Q: The target is a bacterial DUF1842 domain-containing protein: MSTQSNLAGAYLAQGTIGNVGMPGAPIVHFSFVVVPSQHKVSGAVQITQATENGNYSGQVTGTLYATGLGNVTQIVAVKGTIHSEGVMPIEIPFEAHLAIDGSWNGTGGFSYANTHVESVPVTSK

The starting nanobody, numbered sequentially along its chain, is: EVQLVESGGGLVQPGGSLTLSCAASGFTVDDLFMAWYRQAPGKKRELVAGILGERFRFYMDSVKGRFTISRDNAKNSVYLQMNSLRAEDTAVYYCARIDDGDSDSGSNNHWGQGTLVTVSS

This is the structural model for those sequences.
Amino acid sequence: MSTQSNLAGAYLAQGTIGNVGMPGAPIVHFSFVVVPSQHKVSGAVQITQATENGNYSGQVTGTLYATGLGNVTQIVAVKGTIHSEGVMPIEIPFEAHLAIDGSWNGTGGFSYANTHVESVPVTSK
Amino acid sequence: EVQLVESGGGLVQPGGSLTLSCAASGFTVDDLFMAWYRQAPGKKRELVAGILGERFRFYMDSVKGRFTISRDNAKNSVYLQMNSLRAEDTAVYYCARIDDGDSDSGSNNHWGQGTLVTVSS
């Protein structure tokens, strides 16, 4: 069951974008503050790959779009800058999109460096 | 005034193809969130496909691989290419501009009047 915290009209959304359990798949772990009345999303992302040393983290901001009734009730588009985790961090642009229901489950995609991932699960924590 | 006009619907056999068009006026479609929705008889309207900016495209699971959304900024139009059509794709298809930013509810979408697609053997 999805957990969402409501703090004075804002709430916390946490989850993953990616094929969790698929060896080598990059997984975006997100922790977003969502302000629905302002259509704003901001927070942190962390990218992990189970077989690589290429973990990244950073901050993103973006917009929440209401799409009406149906399975996909919200679209989220975020972008920002992420950096490699390690001794010599390299900063690169990051963007992601989520097509989700009110519990933040659905599909999404993301791009960073030469990695472009589309149509993978978005799963709330 | 914002106006969206859909066209290209019709009767087609299963496995066939159609291209839906959405001509926009009163605004430019580039860099906006544009989408196709559909509503089958007796069912709620559902999002089929969307396009935001130059590279963000998304699709509902049942149409992925069969439908392609695209945008032509010079013609101020959005398209839905529908291939391998199935009976369950029968619906009225609507083009929409999904508003963002200053909206308090996100219910400020702008809709066209729709175009009927019937897939029947």

A: All the structures here are modeled, so every effect on binding is a prediction rather than a measurement.

Q: What does the replacement F33L do in the binder's CDR1?

A: F33 has no reliable contacts, because the starting design cannot be placed on the target with confidence. The mutant ranks better and becomes the reference, the design to beat. L33 rests against target Y65 and I75, suggesting that leucine fits this hydrophobic patch more easily than a broad, rigid ring.

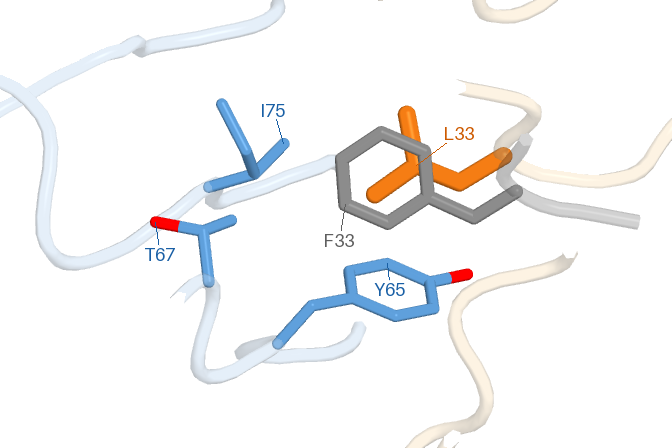
F33L beside target Y65, T67 and I75, with the old side chain gray, the new one orange and target residues blue. Here and below, any dashes link polar atoms that lie close in one sampled model; the description keeps to bonds found in a majority of the models.

Q: What about L52T in CDR2?

A: L52 lies against target H97. Predicted binding is reduced, so leucine stays. T52 still meets H97, but binder F56 loses target I75 and A99 amid other shifts. The shorter, polar threonine may support this loop less well.

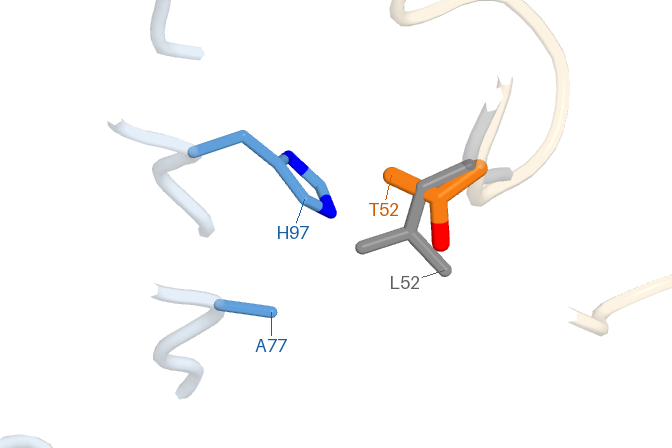
L52T near target A77 and H97.

Q: How do L52Y, R55T and G101N fare together?

A: Binder L52 contacts target H97, R55 hydrogen-bonds to and leans on target H116, and G101 in CDR3 grazes target H39. The mutant ranks far worse and is dropped. It has no dependable binding position. Crowding or a lost hydrogen bond could contribute, but the replacements cannot be judged separately.

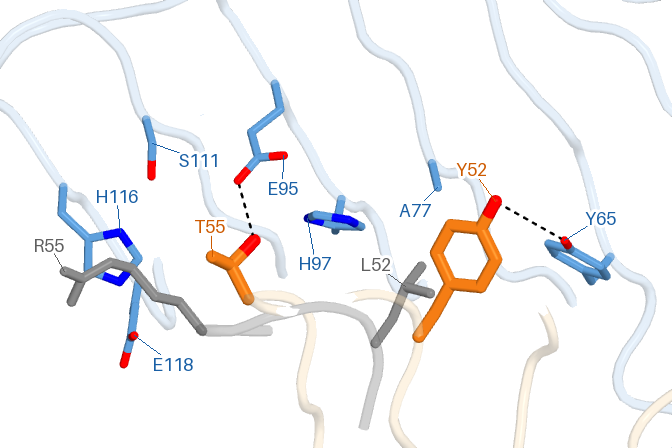
L52Y and R55T, with target residues including A77, H97 and H116.

Q: And R55L with F56D?

A: R55 bonds to target H116, while F56 nestles against target I75, H97, L98 and A99. This pair is predicted to bind much more weakly, and the reference stands. No convincing complex emerges. Putting a charge on a largely nonpolar patch is plausibly costly, though losing arginine may also matter.

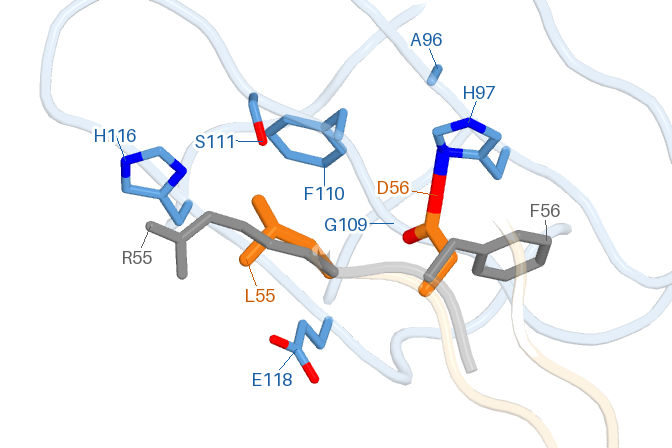
F56D and R55L, with target residues including H97, S111 and H116.

Q: What happens with R55H and D100P?

A: R55 has its hydrogen bond to target H116, and D100 in CDR3 touches target H39 and T63. Predicted binding is improved, and both replacements enter the reference. H55 still touches H116 without that bond, while P100 keeps aspartate's partners and adds target Y65. Binder G101 now forms backbone-to-backbone hydrogen bonds with target L64 and A66. Proline may hold CDR3 in a shape that pairs with this strand, although its effect is not isolated.

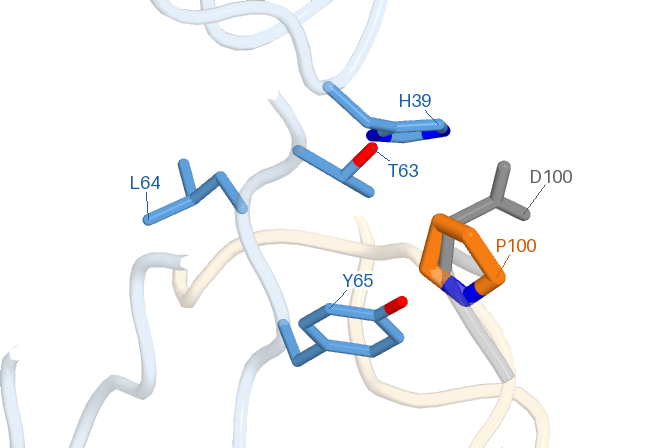
D100P beside target H39, T63, L64 and Y65.

Q: What comes of L32A, D104Y and N109I?

A: None of the old residues, in CDR1 and CDR3, touches the target steadily. The mutant is predicted to bind more tightly, so all three are carried forward. A32 and Y104 make no steady contact either, and I109 only brushes target A66 and T67. Binder N108 gains a hydrogen bond to the A66 backbone and binder I98 reaches T67, while some other packing disappears. The benefit may be indirect, as the contacts do not clearly explain it.

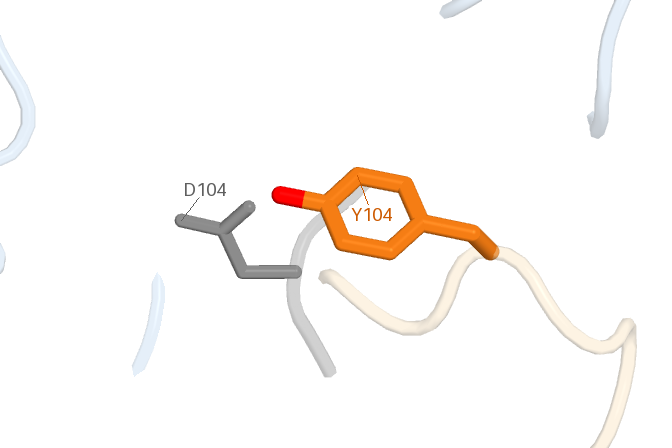
D104Y, with the old binder overlaid on the new pose and no target residue near enough to draw.

Q: What does G101I do alone?

A: G101 pairs its backbone with target L64 and A66. The replacement is predicted to destabilize the complex greatly, so glycine remains. I101 touches target H39 but loses the pairing. A bulky, beta-branched side chain probably keeps the loop from lying along the strand.

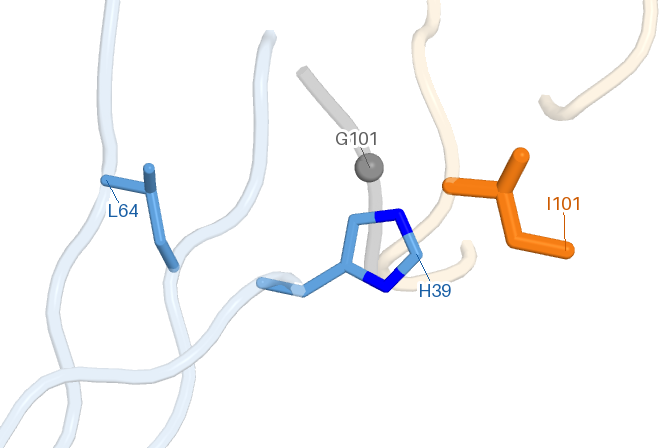
G101I next to target H39 and L64.

Q: How about E54R, H55Y and G101S?

A: E54 has no steady partner, H55 leans on target H116, and G101 bonds to target L64 and A66. The combination ranks worse and is set aside. R54 remains unengaged, Y55 keeps H116, and S101 preserves the backbone pairing. A small side chain thus seems compatible with that pairing, and the contacts leave the decline unexplained.

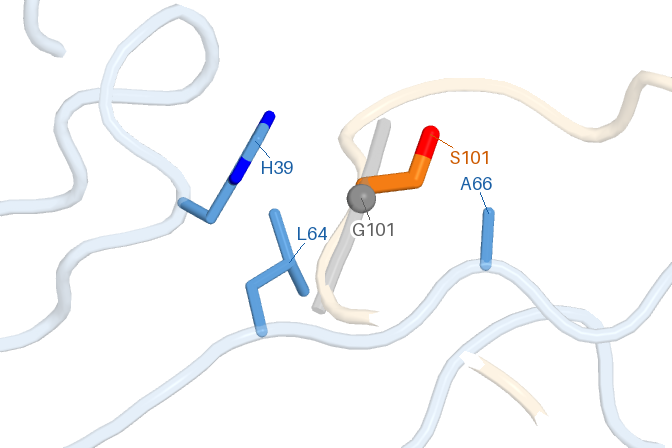
G101S with target H39, L64 and A66.

Q: What is the effect of F56Q?

A: In the reference, F56 sits against target H97, L98 and G108. The replacement is predicted to stabilize the complex and is kept. Q56 hydrogen-bonds to target E95, H97 and S111, as well as the H97 backbone, and lies along E95, A96 and H97. Binder E54 gains a backbone hydrogen bond to E95, and binder L52 shifts from H97 to target A77. Glutamine's amide both donates and accepts hydrogen bonds, which likely suits these polar residues better than a phenyl ring does.

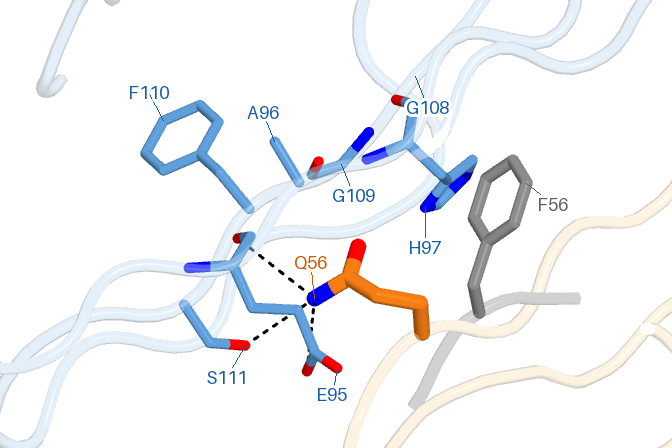
F56Q among target residues including E95, A96, H97 and S111.

Q: And I98F in CDR3?

A: I98 presses against target Y65. Predicted binding is sharply reduced, leaving the reference as it is. The mutant cannot be positioned reliably, perhaps because the larger ring does not fit beside Y65.

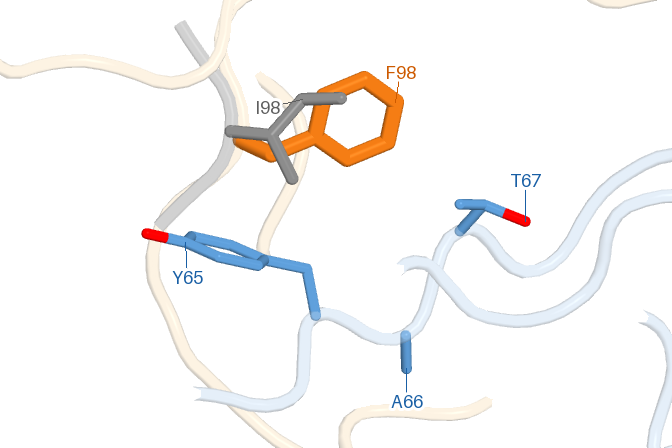
I98F near target Y65, A66 and T67.

Q: What if L33F restores the starting residue?

A: L33 contacts target Y65 and I75. The mutant ranks far worse, so leucine is retained. F33 reaches the same partners, but binder L52 leaves target A77, and binder E54 and H55 lose backbone hydrogen bonds to target E95. The extra bulk may nudge CDR2 out of place.

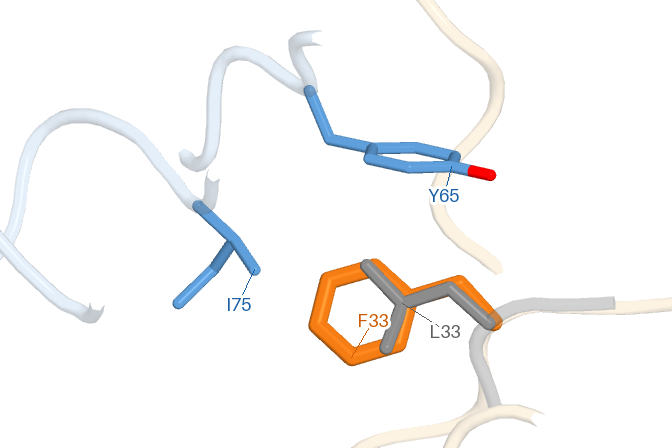
L33F beside target Y65 and I75.

Q: How does P100L compare?

A: P100 fits against target H39, T63 and Y65. With leucine, the binder is predicted to bind far more weakly, and proline stays. There is no trustworthy pose to inspect. Since leucine is also nonpolar, proline's compact ring and restricted backbone are probably what count.

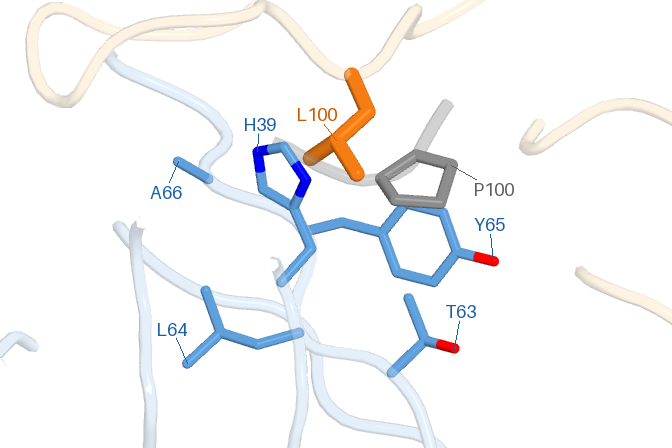
P100L with target residues including H39, T63 and Y65.

Q: What about R57Q with I109M?

A: Both old residues make only glancing contact, R57 with target H97 and E118, and I109 with target A66 and T67. Predicted binding is greatly reduced, and neither replacement is kept. The new side chains skim the same partners, but binder Y37 loses its hydrogen bond to the T67 backbone, and binder E54 its bond to target E95. Removing a positive charge near E118 might contribute, though such light contacts hardly explain so large a drop.

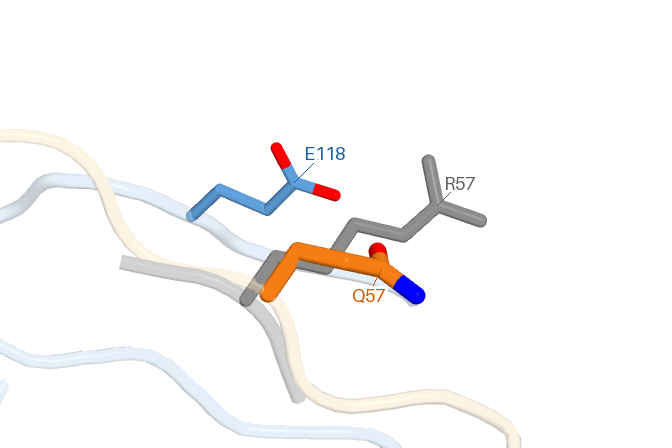
R57Q near target E118.

Q: And Q56F together with G101S?

A: Q56 hydrogen-bonds to target E95, H97 and S111, and G101 pairs with target L64 and A66. This mutant ranks worse, so the reference holds. S101 keeps the pairing, while F56 trades the hydrogen bonds for packing against target I75 and H97. Given the result for F56Q alone, losing glutamine is a likely cause, though serine may add a cost.

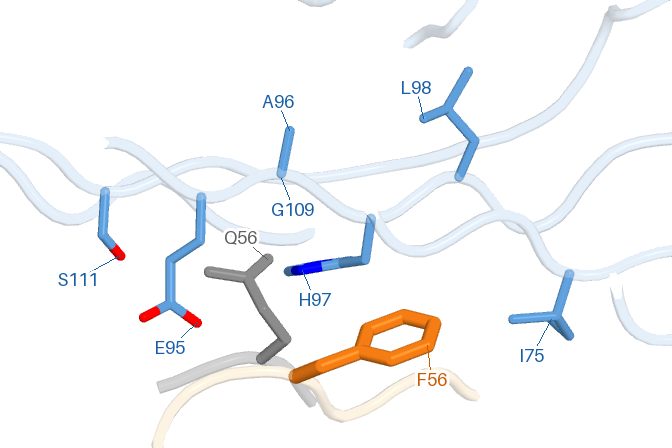
Q56F amid target residues including I75, E95, H97 and S111.

Q: What do S103Y, Y104W and N108M do in CDR3?

A: In the current reference, S103 grazes target A66, Y104 rests on target L69 and T73, and N108 bonds to the A66 backbone. The set is predicted to destabilize the complex and is not adopted. Y103 meets target T73 and G102, W104 moves to target Y11 and P36, and M108 has no steady partner. Binder G101 swaps its backbone bond with A66 for one with target Y65. The larger side chains seem to rearrange the loop, but their individual roles are unclear.

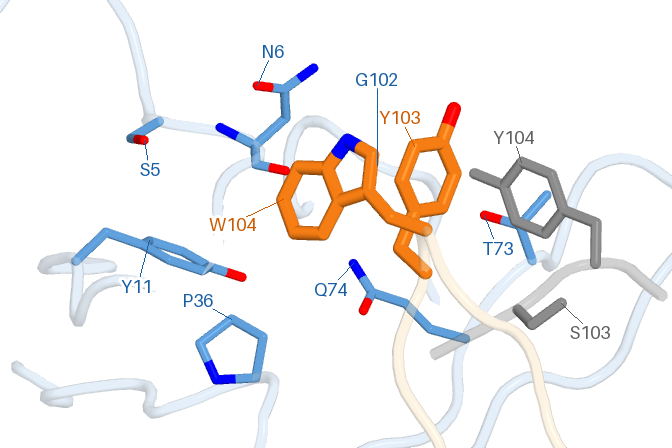
Y104W and S103Y near target Y11, P36, T73 and G102, with the old binder overlaid on the new pose.

Q: Which design ranks best overall?

A: It carries L32A, F33L, R55H, F56Q, D100P, D104Y and N109I, ranks far better than the start, and has a confidently predicted interface. Its sequence is: EVQLVESGGGLVQPGGSLTLSCAASGFTVDDALMAWYRQAPGKKRELVAGILGEHQRFYMDSVKGRFTISRDNAKNSVYLQMNSLRAEDTAVYYCARIDPGDSYSGSNIHWGQGTLVTVSS

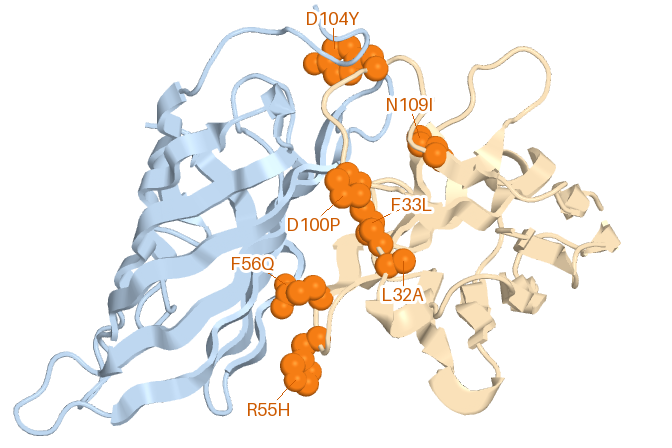
The whole final complex, with the target pale blue, the binder pale orange and side chains that differ from the start as orange spheres.

Q: What does this target want from a binder?

A: The predictions favor moderately sized aliphatic side chains on the target's strands: binder L33 on target Y65 and I75, binder I98 on Y65, and binder L52 on target A77. In CDR3 they favor proline at 100, against target H39, T63 and Y65, followed by glycine at 101, pairing with the backbone of target L64 and A66. The target's polar patch of E95, H97 and S111 is best met by a hydrogen-bonding glutamine at binder position 56.

Around this core, binder Y37 and N108 bond to the target backbone at T67 and A66 respectively, binder F58 covers target I75 and H97, and framework residues L47 and M60 meet target V72.

In the binder, the predictions argue against phenylalanine at 33 or 98, threonine at 52, leucine at 100 and isoleucine at 101. They also discourage combining R57Q with I109M, or enlarging 103, 104 and 108 together, although no single replacement in those groups can be blamed.